The starting design is a nanobody (VHH) that rests against a helix-turn-helix domain protein from Planctomycetia, using all three CDRs and part of its framework.

Target sequence: MQNQARSNVLLVNAREAATMLAVSPRKLWAMTFEETPSLPYVRCGRLVRYSPNDLRRWIDVQRKGGDNDE

Starting design: QVQLQESGGGLVQPGGSLRLSCAASGSFSKDMPMGWYRQPPGKQREWVATIPDPDDMRYADSVKGRFAISRDNAKNTVYLQMNDLKPEDTAVYYCNARRGFSNSWGQGTQVTVSS

Modelled complex:
Amino acid sequence: MQNQARSNVLLVNAREAATMLAVSPRKLWAMTFEETPSLPYVRCGRLVRYSPNDLRRWIDVQRKGGDNDE
Amino acid sequence: QVQLQESGGGLVQPGGSLRLSCAASGSFSKDMPMGWYRQPPGKQREWVATIPDPDDMRYADSVKGRFAISRDNAKNTVYLQMNDLKPEDTAVYYCNARRGFSNSWGQGTQVTVSS
Repeated sequence: MQNQARSNVLLVNAREAATMLAVSPRKLWAMTFEETPSLPYVRCGRLVRYSPNDLRRWIDVQRKGGDNDE
Repeated sequence: QVQLQESGGGLVQPGGSLRLSCAASGSFSKDMPMGWYRQPPGKQREWVATIPDPDDMRYADSVKGRFAISRDNAKNTVYLQMNDLKPEDTAVYYCNARRGFSNSWGQGTQVTVSS
């Protein structure tokens, strides 16, 4: 049974999020605070956290020029 | 929906200062990250500064030490204090607020730095 269950994980830290998106930590911070459309995050006090569902949706937001409806 | 209105742009000499303001209205929340971007003539819009919280400010390298972003949550307003202005700072400056995957933008205010 090959399956990494992320079902119990509600939030991941910036290092984990960067790894999941195959980007550097610096790029992840740029995606969060510099670039638009921005990557949403959750602030837990001073900590910055990310929703895995938002990371997946981020990929969809980055996909430009999708198929046209004919 | 969040509405943003910039003000404070103008013509200024090199070395001068300007203070930009961005008033937020509508469904604005003090927890929304806000920032400033600029579009120089003939170039793409570029990031200037972001203030996710009143005590967390981030700046592009080109403006560090010269610009200061701040927010007044009682007035739903974000400021950009621009000091030691240079000709390369000439641009339309845009205020931005974020909620989820949505970005709200103001109309922009022109800043021109010229002799």

All structures and binding outcomes here are predictions, with no measured affinities behind them. Numbering runs sequentially along each chain rather than by an antibody scheme, and residues belong to the binder unless marked as the target's.

In CDR1, P33 lies against target Y41. In CDR2, T50, P52 and R58 gather around target F33, while D53 and D56 form salt bridges with target R43. Framework residues Y37, W47 and W105 cover target E34 and T36. In CDR3, R98 hydrogen-bonds to the target backbone, and F101 rests between target P40 and the helix carrying target D54 and R57.

The first variant, P52Y, replaces the CDR2 proline that touches target F33. It is far inferior to the starting design by the score. No reliable pose emerges, so the cause is uncertain, but a tyrosine ring may be too large for this spot.

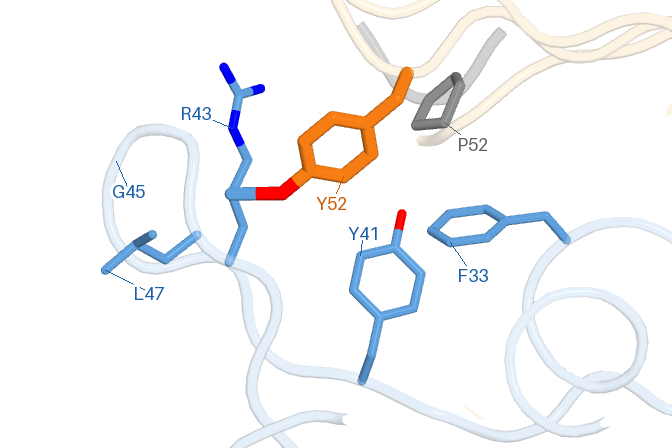
P52Y is shown near target F33, Y41 and R43, with the old side chain gray, the new one orange and target residues blue. Here and below, any dashes link polar atoms that lie close in one sampled model; the description keeps to bonds found in a majority of the models.

T50S trims a threonine that contacts target F33 and hydrogen-bonds to its backbone, while F101P removes the ring lying against target P40, D54, R57, W58 and V61. The pair is predicted to impair binding severely, and the binder cannot be placed with confidence. Both mutations give up nonpolar surface, and proline may also distort CDR3.

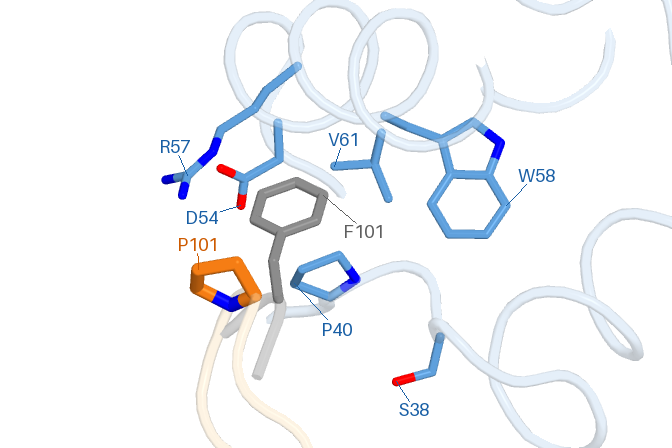
F101P is overlaid on the earlier pose, near target P40, D54, R57, W58 and V61.

D31E lengthens an acidic CDR1 side chain that has no lasting contact with the target. Predicted binding is essentially unchanged. The glutamate finds no steady partner either, which probably explains why the swap matters so little.

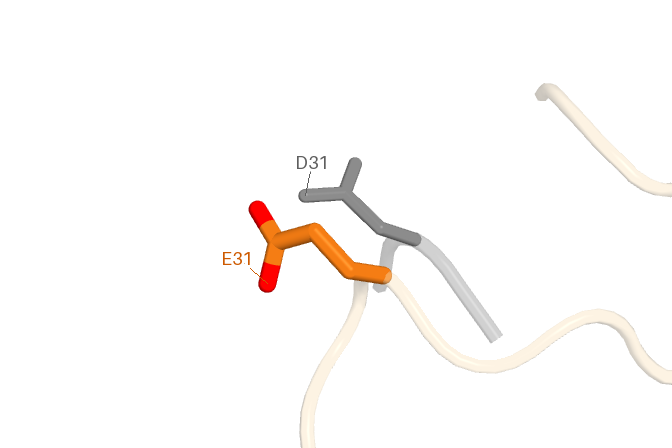
D31E is shown with no target residue near enough to draw.

R98K alters the arginine that hydrogen-bonds to the backbone of target T32 and F33, and F101S takes the ring away from the patch around target P40. By the score, this variant is far inferior. Its pose is unresolved, though weakening two CDR3 contact points at once is a plausible cause.

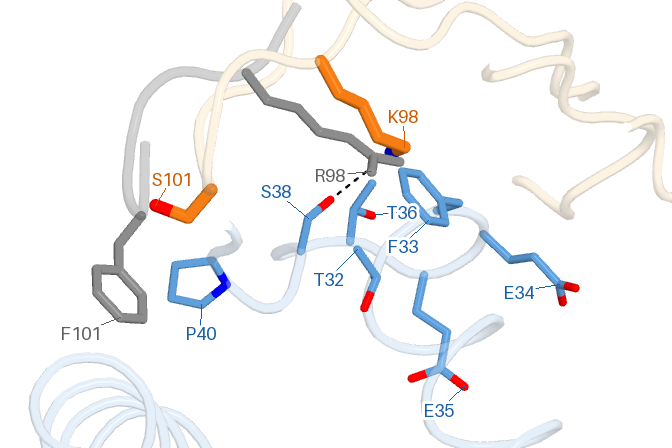
R98K and F101S appear with target T32, F33, S38 and P40.

D53W replaces an aspartate paired with target R43, and F101R puts a positive charge where the ring meets target P40 and R57. Together they are predicted to impair binding. There is no dependable model of the complex; the loss of a salt bridge and repulsion from target R57 could each contribute.

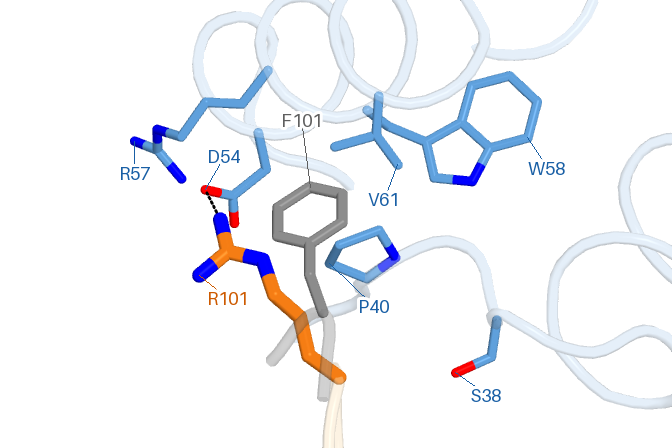
F101R is shown with target P40, D54, R57 and W58.

R98K now comes alone, changing the arginine that bonds to the target backbone and leans on target F33 and S38. The variant is about level with the starting design by the score and is not carried forward. Lysine keeps only the contact with target S38, so the arginine's hydrogen bonds seem dispensable here. That points to F101S, alone or in combination, as the trouble in the earlier pair.

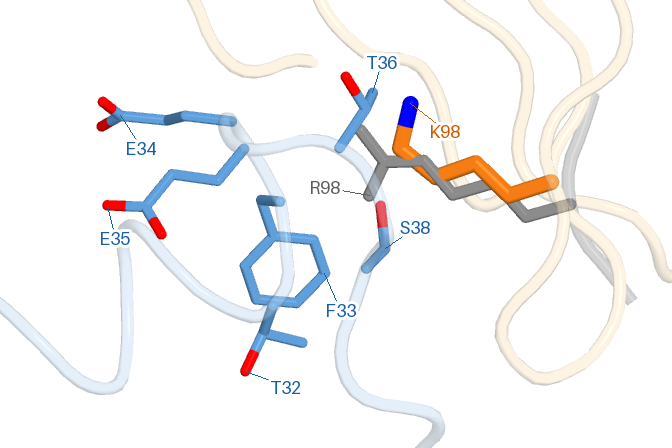
R98K lies alongside target T32 through T36 and S38.

F101S, again removing the ring beside target P40, is paired with N103D, which makes a CDR3 neighbor of target T36 acidic. The result is inferior by the score, with no trustworthy pose. Every variant lacking an aromatic ring at binder position 101 has fared poorly, suggesting that the ring matters, although none changes that position alone.

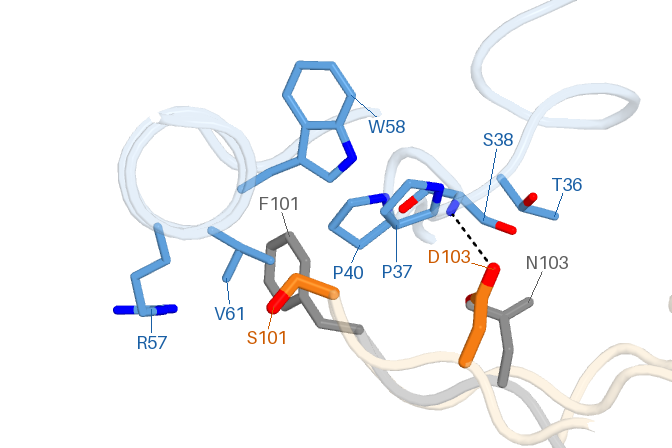
F101S and N103D are drawn with target T36, S38, P40 and R57.

The next variant combines P33A, which shrinks the proline on target Y41; R99L, which replaces a CDR3 arginine with no stable contact; and F101Y, which adds a hydroxyl to the ring near target D54 and R57. It is predicted to improve binding greatly and becomes the current lead.

A33 touches target F33 and makes a backbone hydrogen bond to target Y41, plausibly because alanine has the amide hydrogen that proline lacks. L99 settles against target Y41 and R43. Y101 stays on target P40 and D54 and hydrogen-bonds to target D54 and R57. Elsewhere, D31 now reaches target R43, Y37 gains a bond to the backbone of target F33 but leaves target T36, and D56 loses its salt bridge. All three mutations bring new contacts, so the credit cannot be assigned to any one.

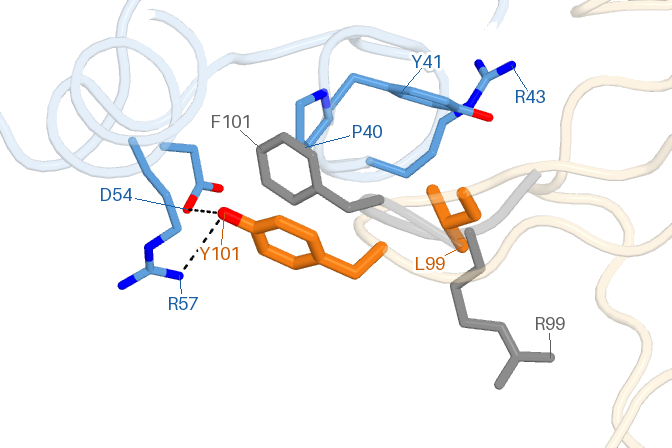
F101Y and R99L are shown with target P40, Y41, R43, D54 and R57, with the old binder overlaid on the new pose.

D31G removes a side chain that now brushes target R43, at a position whose backbone bonds to target Y41 and R43. The variant is superior by the score and takes over as the current lead. Glycine keeps both backbone bonds and adds no contact, so the contacts alone do not explain the gain. Its flexibility may let CDR1 make those bonds with less strain.

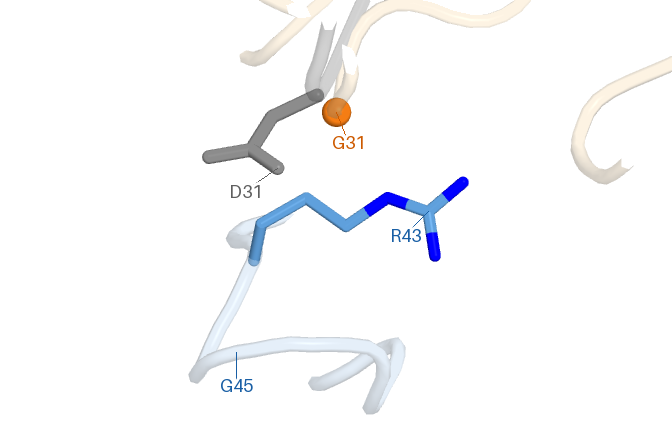
D31G appears beside target R43 and G45.

G31T puts a branched side chain on that backbone-bonding position, and D53S removes an acid paired with target R43. Binding is predicted to be impaired. T31 touches target R43 and keeps the backbone bond to it, but loses the one to target Y41. S53 has no steady partner, and L99 slips off target R43. Crowding in CDR1 and the missing charge pair may both matter.

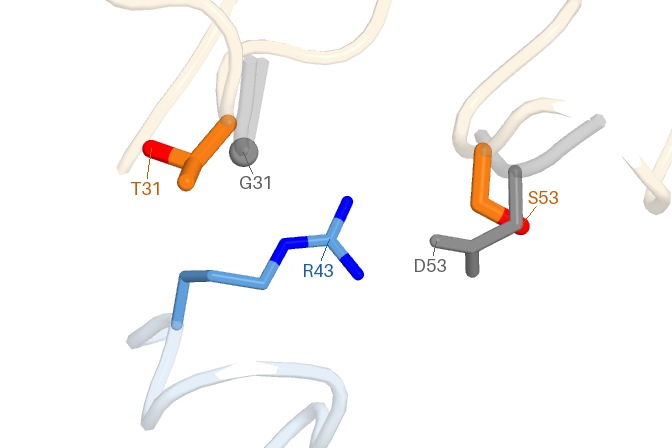
G31T and D53S are shown with target R43.

T50L replaces the threonine against target W29 and F33, D53N neutralizes the partner of target R43, and R98G strips the side chain spanning target T32, F33, E35 and S38. This combination is far inferior by the score and yields no convincing pose. It removes hydrogen-bonding or charged groups at three contact sites, any of which could be responsible.

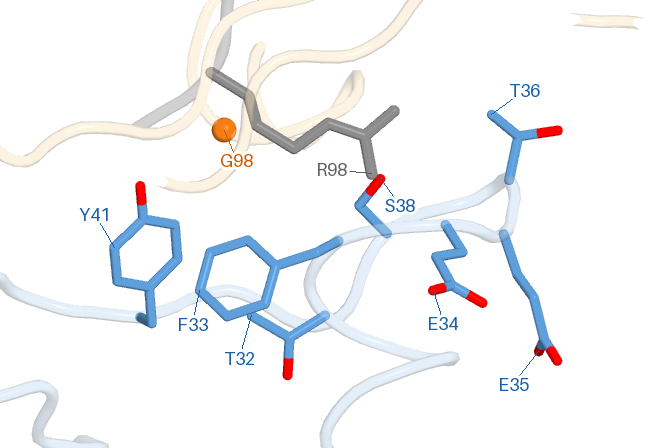
R98G is drawn with target T32, F33, E35, S38 and Y41.

M32I changes a CDR1 methionine that only grazes target Y41, while L99F enlarges the leucine on target Y41 and R43. The prediction is that binding is greatly impaired, and the binder's placement becomes uncertain. Phenylalanine may not fit where leucine does, or the branched isoleucine may disturb CDR1.

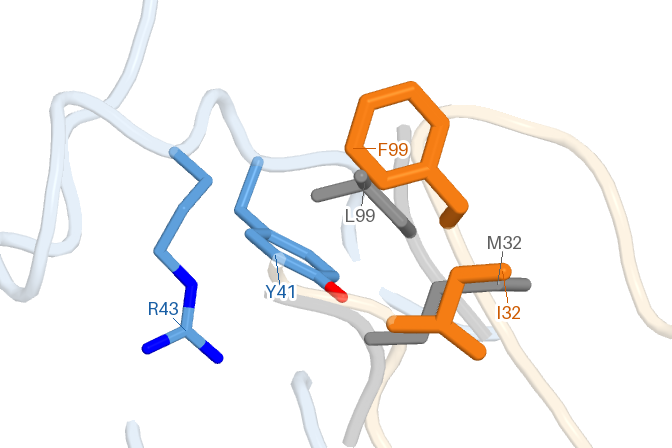
L99F and M32I appear near target Y41 and R43.

In CDR2, P52V replaces the proline lying on target W29 and F33, and D56N neutralizes an aspartate hydrogen-bonded to target W29. The pair is predicted to improve binding, and both mutations join the current lead. V52 covers the same two rings, though without the proline's backbone bond to target R43, and N56 keeps the bond to target W29. W47 gains contact with target W29 and D53 with target R46, while Y101 loses its bond to target R57. A better seating of CDR2 around the aromatic pair is a possible reason, but neither mutation is tested alone.

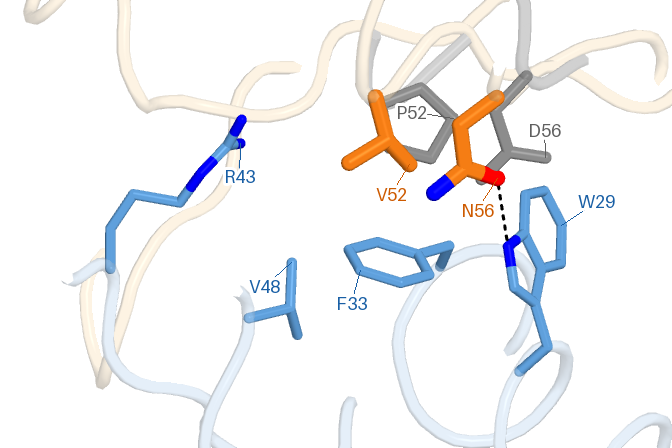
P52V and D56N are shown with target W29, F33, R43 and V48.

V52D puts an acid in place of the valine on target W29 and F33, and R58V shortens the CDR2 arginine lying along target R26 and W29. The score rates this variant far inferior. With no reliable pose, the likeliest explanation is the cost of burying a charge against aromatic rings, perhaps compounded by lost packing at binder position 58.

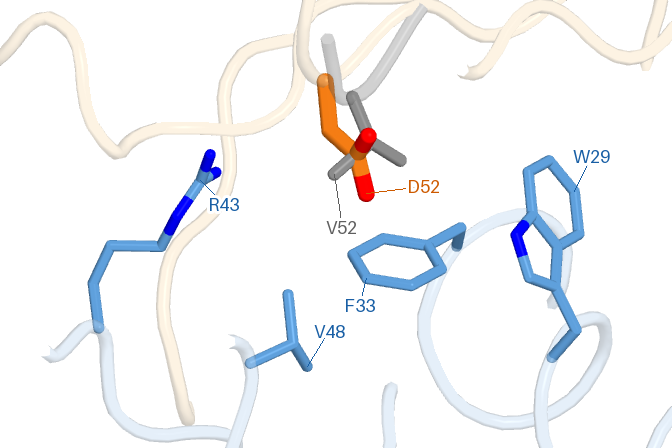
V52D is overlaid on the earlier pose, near target W29, F33, R43 and V48.

A33V adds two methyl groups to the alanine that touches target F33 and bonds through its backbone to target Y41. This is predicted to impair binding sharply. Valine contacts both target rings, but its backbone bond to target Y41 is gone, as is that of G31. T50 also loses its packing against target F33, and N56 its bond to target W29, while V52 gains a backbone bond to target R43. The extra bulk appears to wedge CDR1 away from its partner.

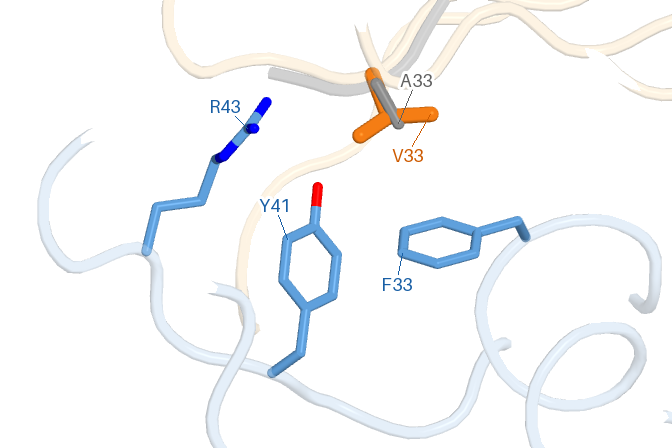
A33V is drawn among target F33, Y41 and R43.

N56R swaps the asparagine bonded to target W29 for a long, positive side chain. The score hardly moves, and the current lead keeps N56. The arginine lies on target W29 and bonds to the backbone of target R46, but it sits near the positive charges of target R43 and R46. W47 and T50 also lose touch with target W29, so gains and losses probably cancel.

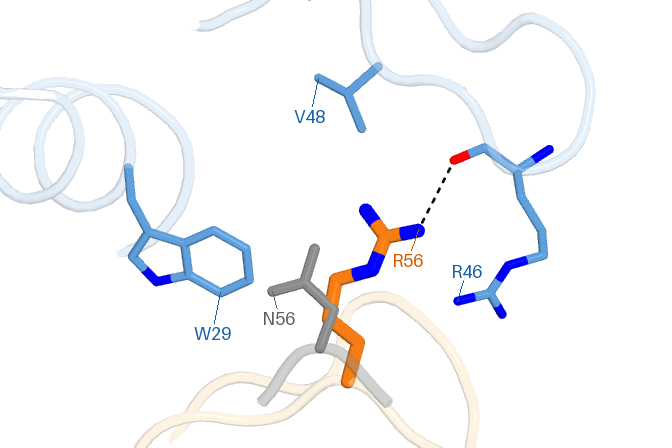
N56R appears with target W29, R46 and V48.

T50L removes the hydroxyl from the residue bonded to the backbone of target F33, D53E lengthens the acid paired with target R43, and D55N neutralizes the one paired with target R46. The variant is far inferior by the score, and no clear binding mode emerges. Both variants containing T50L fare badly, but both also alter D53, so crowding by leucine cannot be separated from disturbed salt bridges.

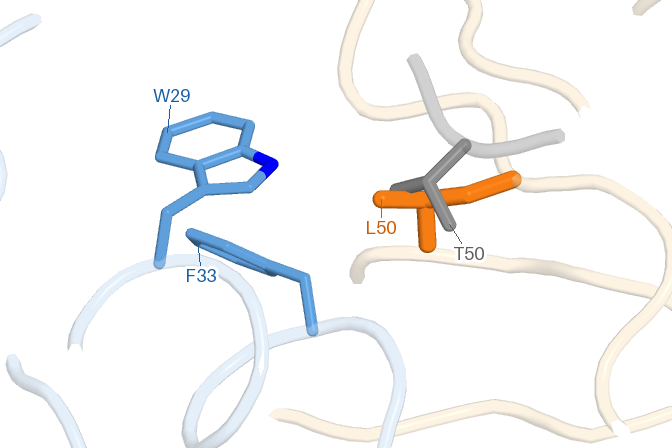
T50L is shown beside target W29 and F33.

R58D reverses the charge of the arginine that touches target W29 and lies against the likewise positive target R26. Predicted binding stays about the same, and the mutation is not kept. The aspartate forms a salt bridge with target R26 and still touches target W29. The contacts would suggest a gain; perhaps water screens this charge pair enough that it counts for little.

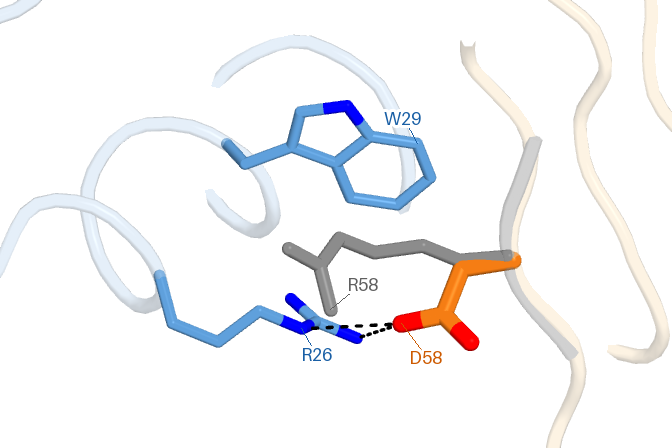
R58D is drawn with target R26 and W29.

The best design overall is the current lead, which carries D31G, P33A, P52V, D56N, R99L and F101Y. It is far superior to the starting design by the score, and its interface is modelled with confidence.

Final design: QVQLQESGGGLVQPGGSLRLSCAASGSFSKGMAMGWYRQPPGKQREWVATIVDPDNMRYADSVKGRFAISRDNAKNTVYLQMNDLKPEDTAVYYCNARLGYSNSWGQGTQVTVSS

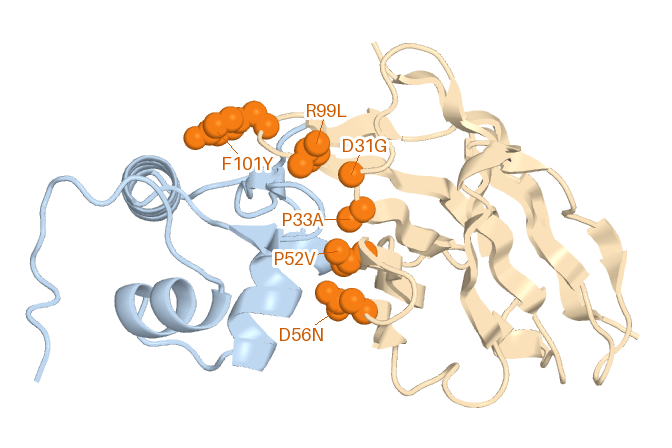
The final complex is shown with the target pale blue, the binder pale orange and side chains that differ from the start as orange spheres.

Against this target, the predictions favor a binder whose backbone can come close to target Y41 and R43. Glycine at binder position 31 and alanine at 33 allow that approach, and G100 adds another backbone bond to target Y41. In CDR3, the favored combination has leucine at 99, against target Y41 and R43, and an aromatic ring at 101, where tyrosine can both cover target P40 and bond to target D54.

In CDR2, they favor compact, uncharged side chains over target W29 and F33, namely T50 and V52, with N56 alongside. The acids D53 and D55 face target R43 and R46 and seem worth keeping, although the evidence for these CDR2 and CDR3 preferences comes mostly from combined mutations. Binder positions 56 and 58 tolerate changes of charge without a predicted gain. The clearest things to avoid are added bulk at binder position 33 and a large ring at 52; less certainly, the predictions also disfavor a charge at 52, leucine at 50, phenylalanine at 99 and loss of the ring at 101.